# Shaping a minibinder against the CysO-cysteine peptidase

The target is a CysO-cysteine peptidase from Pseudomonadota, possibly a single domain of the full protein.

Target sequence: MALRITRAALEQIQRQAAREHPLEACGVIAAPCAETLASRVIPMRNQAASEIWFSFDPREQLKVWNELDERDEECRVLYHSHTASEAWPSREDIAHAQDPDVHYLILSTWPEARHRARSFRIVEGRVFEEQLSIQE

The site consists of a helix, a short stretch of strand and the neighbouring loops, with both hydrophobic and charged side chains. The binder is a helical miniprotein of 79 residues.

Starting binder: PEPVEARRDRRIRRAARSIVAILEQLLEQGNEEEALEILEQLKHNRRRLDAILDEFRETKNPALRELLREFERRFRERR

The two are predicted to dock like this:
């Protein structure tokens, strides 16, 4: 299945990743439960401060989940950036993936990366790449 | 094709599992008061609270069960 996001959302998370380099940026892209297009970016603090994985502050995560519920939205995308590797899930990303229905959107700010953004599903430790469809 | 209501229910249950995981992390850190405060903030939304309580019933974690008992004790005392 493809992940559909707006150009504006992609550019916003890419700007965030560039600003926070060399630390991994992370956050959520929310979408209304009834819609396929995801457009509302919620940047989040990477509590791990790591180059190889990310974690959210529990209080921030709760505030975000509460906001999603109030807006009848869902966490469509969990995104984060790699600063020294390709846009592919690390061993740690795979080990910590808990939701098979979420789209894991990985950015790379590594100068040598061949791809800047790629989307995945991670199901029981298996990685399935998806088409990333950008809506103008 | 899955009905819209079933998809919404799955979303709510998944969100409840995430909240329960947050509560477990706080309890492991010794932050029982913060965990109770989070439950207090959630009680105004019955659908969400009910999903969390259902998730508590499915977990066997003793710390979560004690947290629930303390939350219910405080909730009852305010009434």
């Amino acid at each position: 299945m493809a992940l559909r996001i707006t150009r504006a959302a992609l550019e916003q998370i890419q700007r965030q990743a560039a600003r926070e380099h060399p630390l991994e940026a992370c956050g959520v892209i929310a979408a209304p439960c009834a819609e396929t297009l995801a457009s509302r970016v919620i940047p989040m603090r990477n509590q791990a401060a790591s180059e190889i994985w990310f974690s959210f502050d529990p209080r921030e995560q709760l505030k975000v989940w509460n906001e999603l519920d109030e807006r009848d939205e869902e966490c469509r995308v969990l995104y984060h950036s790699h600063t020294a590797s390709e846009a592919w899930p690390s061993r740690e990303d795979i080990a910590h993936a808990q939701d098979p229905d979420v789209h894991y959107l990985i950015l790379s700010t590594w100068p040598e990366a061949r791809h800047r953004a790629r989307s995945f599903r991670i199901v029981e430790g298996r990685v399935f790449e998806e088409q990333l469809s950008i809506q103008e | 094709p899955e009905p819209v209501e079933a998809r919404r229910d799955r979303r709510i249950r998944r969100a409840a599992r995430s909240i329960v995981a947050i509560l477990e992390q706080l309890l492991e850190q010794g932050n029982e008061e913060e965990a109770l405060e989070i439950l207090e903030q959630l009680k105004h939304n019955r659908r969400r609270l009910d999903a969390i309580l259902d998730e508590f019933r499915e977990t066997k974690n003793p710390a979560l069960r004690e947290l629930l008992r303390e939350f219910e004790r405080r909730f009852r005392e305010r009434r």

Every structure and every verdict on binding here is computed, not measured. Each candidate is built on the best design so far, the incumbent, and is compared with it.

## 1. Arg14Glu + Arg48Gln

These edits replace arginines on the binder's first and third helices. The starting design has no reliable placement on the target, so neither has known partners. Predicted binding is weaker. The candidate cannot be placed reliably either, which leaves no contacts to explain the result, and the starting design remains the incumbent.

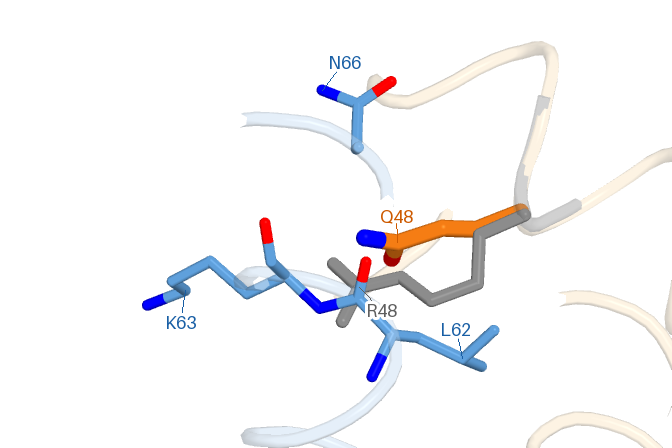
Arg48Gln near target Leu62, Lys63 and Asn66, with the old binder laid onto the new pose, the old side chain gray, the new one orange and target residues blue. Each close-up shows one of several predicted models, with close polar atoms joined by dashes; the discussion ignores those that don't recur across predictions.

## 2. Arg11Ala

Binder Arg11, on the first helix, also has no assignable contacts. Shortening it to alanine is predicted to improve binding, and the edit is kept. The binder now takes up a definite position, although Ala11 makes no consistent contact with the target. The long arginine may have obstructed the helix's approach.

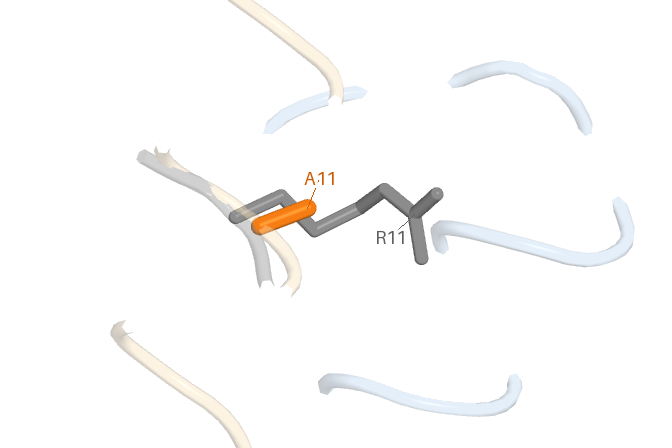
Arg11Ala, with the old binder laid onto the new pose and no target residue near enough to draw.

## 3. Arg7Val

On the first helix, binder Arg7 lies against target Cys33, hydrogen-bonds to its backbone and forms a salt bridge with target Glu74, close to target Arg76. With valine here, predicted affinity increases, and the candidate becomes the incumbent.

Val7 rests against target Cys33 and Glu74. Binder Val4 also reaches Cys33, while binder Arg10 loses a salt bridge to target Asp101. Relief of the repulsion from Arg76 plausibly outweighs the lost polar bonds.

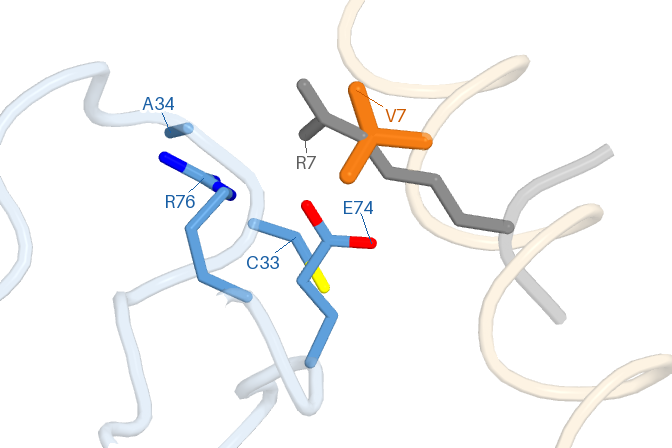
Arg7Val beside target Cys33, Ala34, Glu74 and Arg76.

## 4. Arg47Gln + Arg48Lys

Both positions are on the binder's third helix. Arg47 has no regular partner, whereas Arg48 hydrogen-bonds to target Asn66 and lies across it and Asp69. The candidate is predicted to bind far worse and is dropped.

Gln47 stays out of contact. Lys48 makes a salt bridge with target Asp69 but lets go of Asn66, and binder Val4 and Arg8 lose their packing against the target's Cys33 loop. New contacts with target Asp101 and Pro58 apparently do not compensate, though the effects of the two edits cannot be separated.

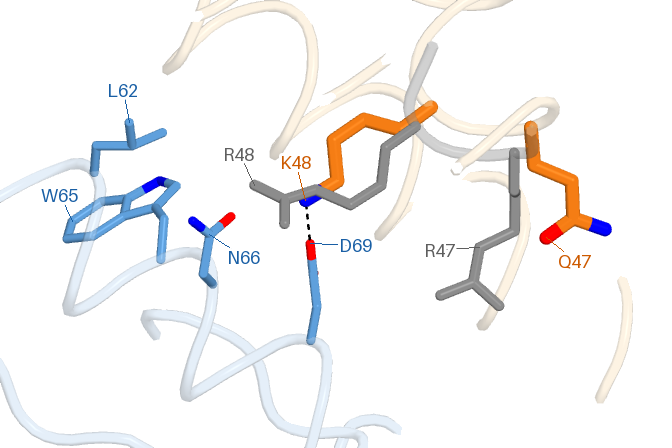
Arg47Gln + Arg48Lys, with target Leu62, Trp65, Asn66 and Asp69.

## 5. Ile19Met

Binder Ile19, on the first helix, sits against target Leu62. Methionine is predicted to be harmful, so isoleucine stays. Met19 still touches Leu62, but binder Val4 and Arg48 lose packing with target Cys33 and Asn66, respectively. A flexible, unbranched side chain may seat the helix less firmly.

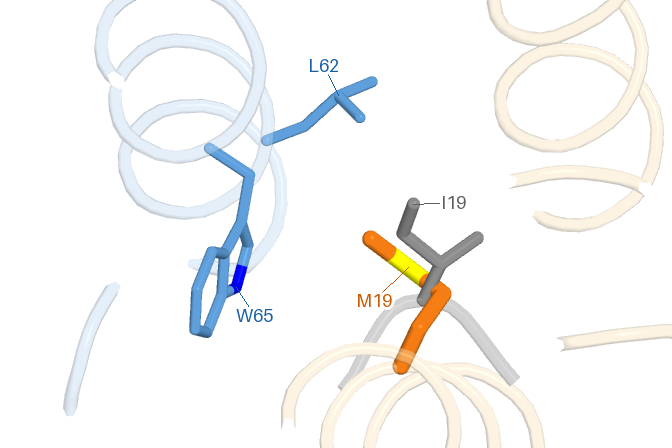
Ile19Met beside target Leu62 and Trp65.

## 6. Ile12Thr + Ser18Arg

On the binder's first helix, Ile12 has no lasting target contact, while Ser18 touches and hydrogen-bonds to target Trp65. Predicted binding is stronger, and both edits carry forward.

Thr12 has no partner at this stage. Arg18 lies along target Trp65 and Cys75 and forms a salt bridge with Asp99. Binder Ala11, Arg14 and Ile19 gain packing with target Cys33, Asp101 and Trp65, respectively, as binder Val4 and Arg8 lose theirs at the Cys33 loop. Arginine's aliphatic stem and charged tip seem suited to an aromatic ring next to an acidic loop, but the threonine may share the credit.

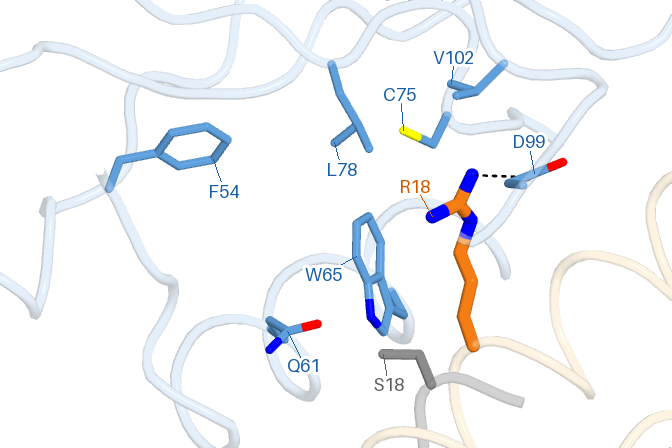
Ser18Arg among target residues including Trp65, Cys75 and Asp99.

## 7. Arg18Phe

This edit puts an aromatic ring where binder Arg18 spans target Trp65, Cys75 and Asp99. Predicted affinity decreases sharply, and arginine is retained.

Phe18 keeps the contacts with Trp65 and Cys75 and adds target Leu78, but it cannot pair with Asp99, and binder Ile19 comes away from Trp65. Extra hydrophobic contact seems a poor exchange for the salt bridge and the neighbouring packing.

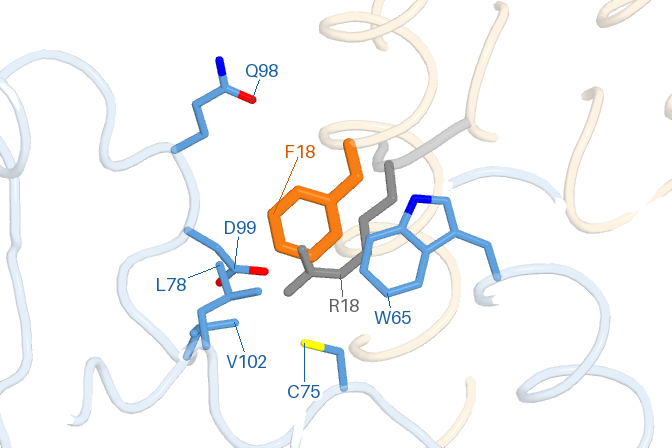
Arg18Phe among target residues including Trp65, Cys75, Leu78 and Asp99.

## 8. Ile19Ala

In the incumbent, binder Ile19 leans on target Trp65. Cutting it back to alanine is predicted to impair binding severely, and the edit is discarded. The binder no longer has a dependable placement. Together with the methionine result, this suggests that position 19 needs hydrophobic bulk of the proper shape.

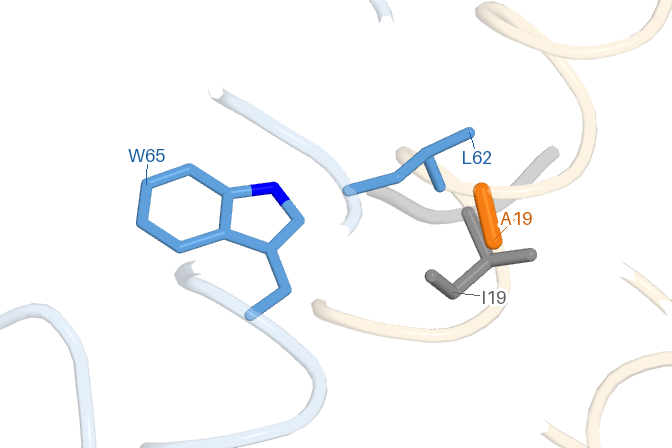
Ile19Ala, with target Leu62 and Trp65.

## 9. Arg18Gly

Glycine removes the whole side chain with which binder Arg18 engages target Trp65, Cys75 and Asp99. Predicted binding is much weaker, so the incumbent stands. The binder's position again becomes uncertain. Glycine offers neither packing nor charge, and it tends to destabilize helices, all of which may contribute.

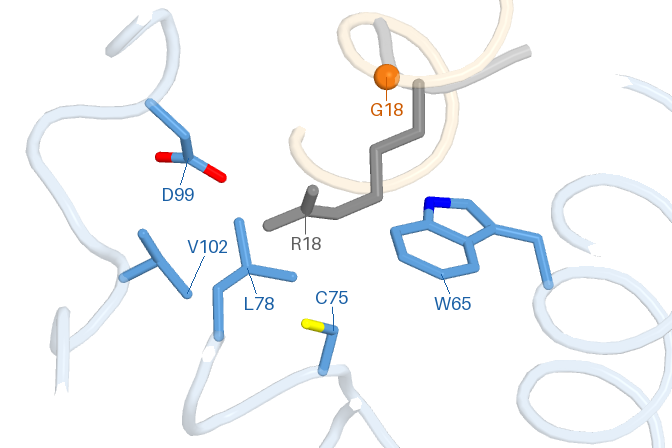
Arg18Gly, with target residues including Trp65, Cys75 and Asp99.

## 10. Gln25Trp + Arg48Tyr

Binder Gln25, late in the first helix, touches target Pro58. Binder Arg48 hydrogen-bonds to target Asn66 and now both packs and forms a salt bridge with Asp69. The pair of edits is predicted to be very harmful and is not kept. No trustworthy pose emerges. Large rings may be hard to accommodate along the target helix, but either edit could be responsible.

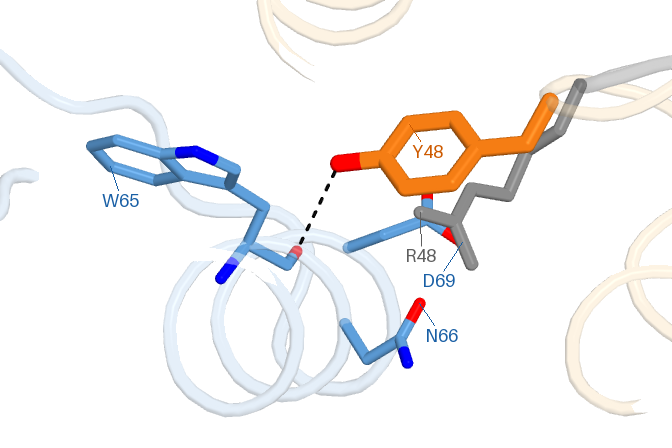
Arg48Tyr, with target Trp65, Asn66 and Asp69.

## 11. Arg48Leu

Here binder Arg48 changes alone, giving up its hydrogen bond to target Asn66 and its salt bridge to Asp69. The candidate is predicted to bind better and takes over as the incumbent.

Leu48 fits against both of those residues, and binder Thr12 now touches and hydrogen-bonds to Asp69. Binder Arg8 trades its salt bridge with target Asp72 for packing, while binder Arg14 and Ile22 lose contacts with target Cys75 and Leu62, respectively. Position 48 evidently does not need a positive charge. A medium-sized nonpolar side chain may simply fit best, which is compatible with the earlier candidates carrying glutamine, lysine and tyrosine.

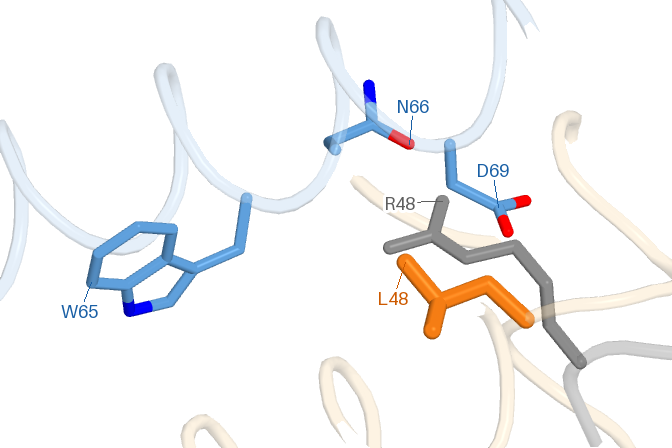
Arg48Leu beside target Trp65, Asn66 and Asp69.

## 12. Val7Glu

Binder Val7 rests on target Cys33. Glutamate is predicted to be harmless but brings no clear gain, so valine stays. Glu7 makes the same contact. Since a nonpolar and an acidic residue serve about equally, the earlier benefit at this position probably came from removing arginine.

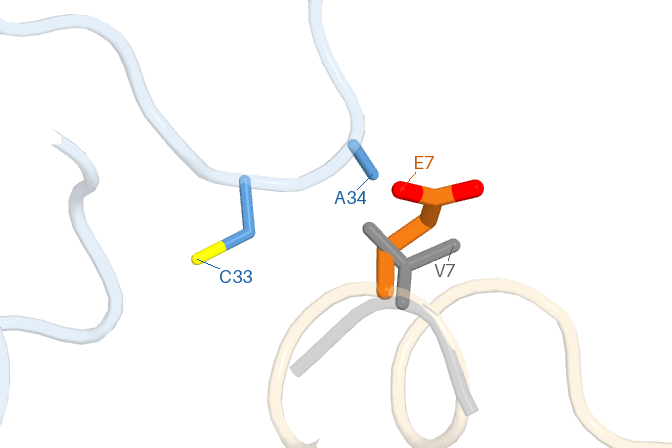
Val7Glu beside target Cys33 and Ala34.

## 13. Ile22Val

Binder Ile22, on the first helix, contacts target Pro58 and Gln61. With valine, predicted affinity is essentially unchanged, and the incumbent is retained.

Val22 keeps both partners, so the extra carbon seems dispensable. Other changes may cancel out: binder Arg8 regains its salt bridge to target Asp72 and binder Leu26 meets Pro58, while binder Ile19 and Glu34 lose packing with target Leu62 and Arg59, respectively.

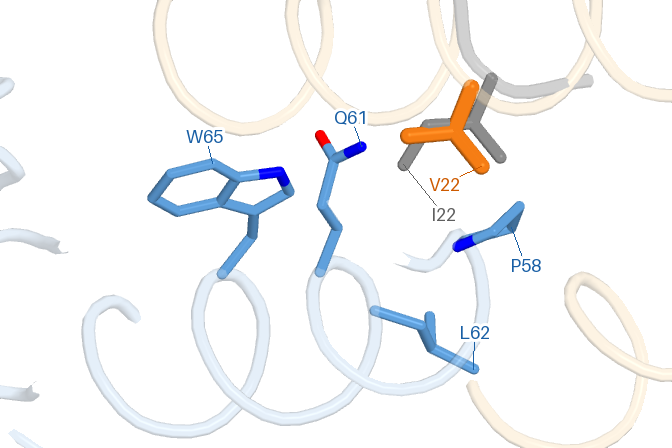
Ile22Val, with target Pro58, Gln61, Leu62 and Trp65.

## 14. Ala15Lys + Glu34Phe

Binder Ala15, on the first helix, only grazes target Trp65. Binder Glu34, on the second, lies against target Arg59 and forms a salt bridge with it. Together the edits are predicted to impair binding, and neither is kept.

Lys15 reaches target Leu68, pairs with Asp69 and hydrogen-bonds to the backbone of Glu73. Phe34 covers target Pro58 and Arg59 without the salt bridge. Meanwhile binder Ile19 loses target Leu62, and binder Leu48 loses target Asn66. The new contacts may come at the expense of better ones, though the cost cannot be assigned to one edit.

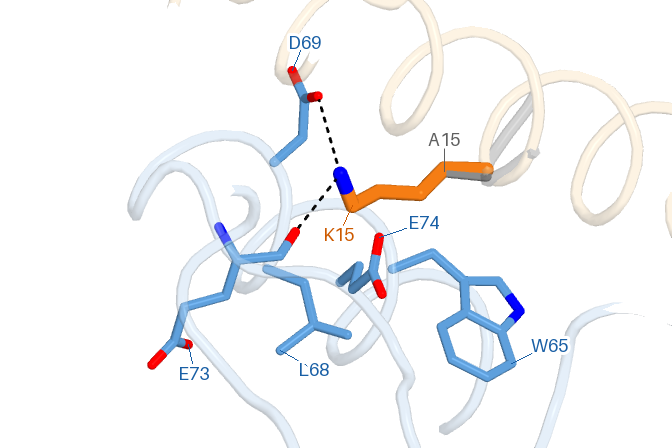
Ala15Lys among target Trp65, Leu68, Asp69, Glu73 and Glu74.

## 15. Ala15Val

This time binder Ala15, with its glancing contact to target Trp65, is the only residue changed. The candidate is predicted to bind much worse, so alanine remains.

Val15 packs against Trp65 and binder Arg8 gains a salt bridge to target Asp72, so the contacts do not explain the loss. One possibility is that valine, which branches next to the backbone and favors helices less, crowds a spot from which a flexible lysine can bend away.

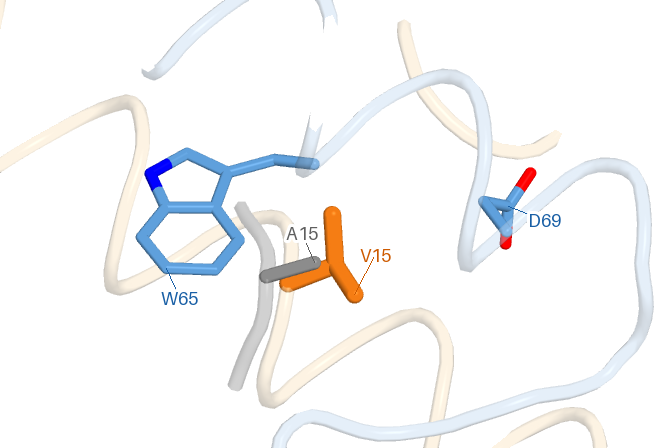
Ala15Val beside target Trp65 and Asp69.

## 16. Ala21Arg + Ile22Val + Ile38Gly

On the binder's first helix, Ala21 just brushes target Gln98, and Ile22 contacts target Pro58 and Gln61. On the second, binder Ile38 meets target Leu62. The combination is predicted to be helpful, and all three edits enter the incumbent.

Arg21 lies along Gln98 and forms a salt bridge with target Asp99, which binder Arg14 releases. Val22 adds Leu62 to its partners, while Gly38 hardly reaches that leucine and binder Gln41 and Leu42 lose it. Binder Arg8 pairs with target Asp72, and binder Leu26 meets Pro58. Because Ile22Val alone was neutral, the new hold on the acidic loop is an attractive explanation, but no candidate separates Arg21 from Gly38.

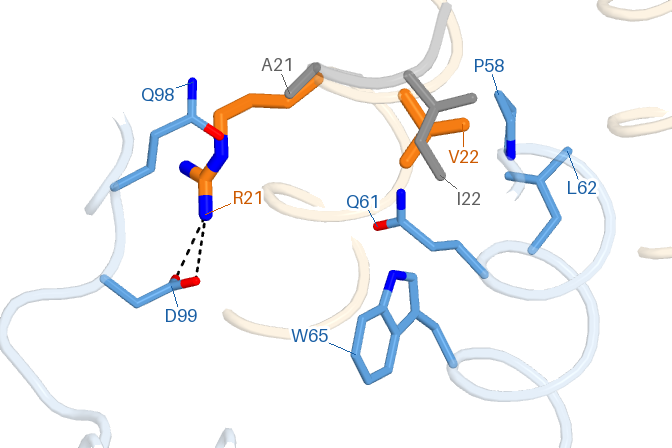
Ala21Arg + Ile22Val, with target residues including Pro58, Gln61, Leu62, Gln98 and Asp99.

## 17. Asp54Ala + Thr59Ser

Binder Asp54 lies on the third helix and binder Thr59 in a loop, and neither consistently touches the target. Predicted binding is about the same, so the incumbent stays. The new residues are also out of contact, which probably explains the indifference. Binder Glu37 gains a salt bridge with target Arg59, to no evident benefit.

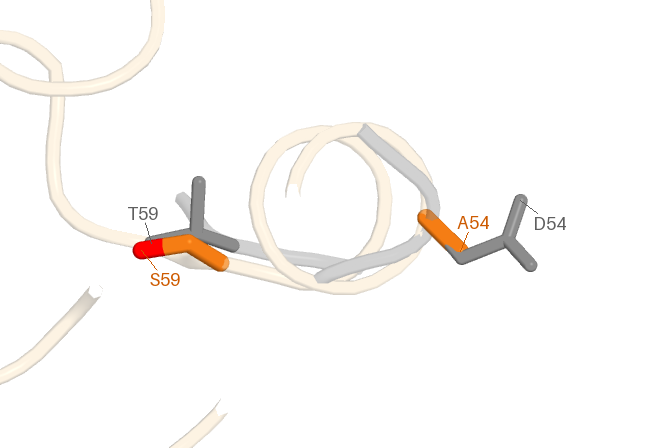
Asp54Ala + Thr59Ser, with no target residue near enough to draw.

## The final design

The best design overall is candidate 16, which carries Arg7Val + Arg11Ala + Ile12Thr + Ser18Arg + Ala21Arg + Ile22Val + Ile38Gly + Arg48Leu. It is predicted to bind far better than the starting design, and its interface is modelled with confidence.

Final binder: PEPVEAVRDRATRRAARRIVRVLEQLLEQGNEEEALEGLEQLKHNRRLLDAILDEFRETKNPALRELLREFERRFRERR

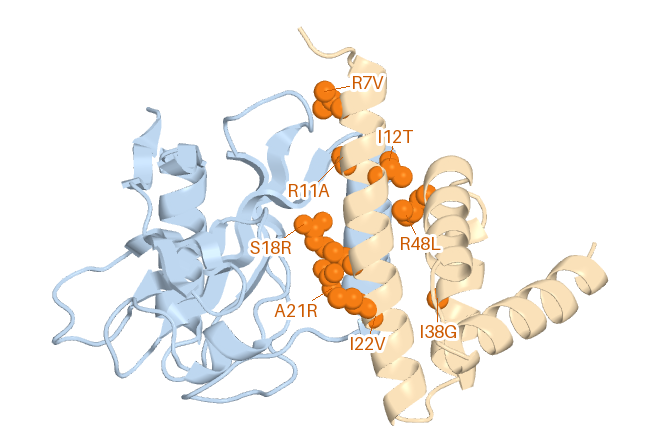
The final complex, with the target pale blue, the binder pale orange and the side chains that differ from the start as orange spheres.

## What this target wants from a binder

The predictions favor an interface carried mainly by the binder's first helix. Its Ile19, Val22, Leu23 and Leu26 cover the hydrophobic patch formed by target Pro58, Leu62 and Trp65. Position 19 prefers isoleucine to methionine or alanine, while position 22 accepts isoleucine or valine.

Around that patch, they favor arginines that reach the target's acidic residues: binder Arg18 and Arg21 pair with target Asp99, binder Arg14 with target Glu74 and Asp101, and binder Arg8 with target Asp72. The evidence is strongest for Arg18, which also packs against target Trp65.

At target Asn66 and Asp69, the favored partners are uncharged, with packing from binder Leu42 and Leu48 and hydrogen bonds from binder Thr12 and Asn45. Binder Glu34 adds a salt bridge to target Arg59 at the other end of the target helix.

Binder positions 11 and 15 do best as alanine among the residues tried. The predictions argue against arginine at 7 or 11, valine at 15, and phenylalanine or glycine at 18. They also caution against adding contacts for their own sake, since several candidates gain new partners and are still predicted to bind worse.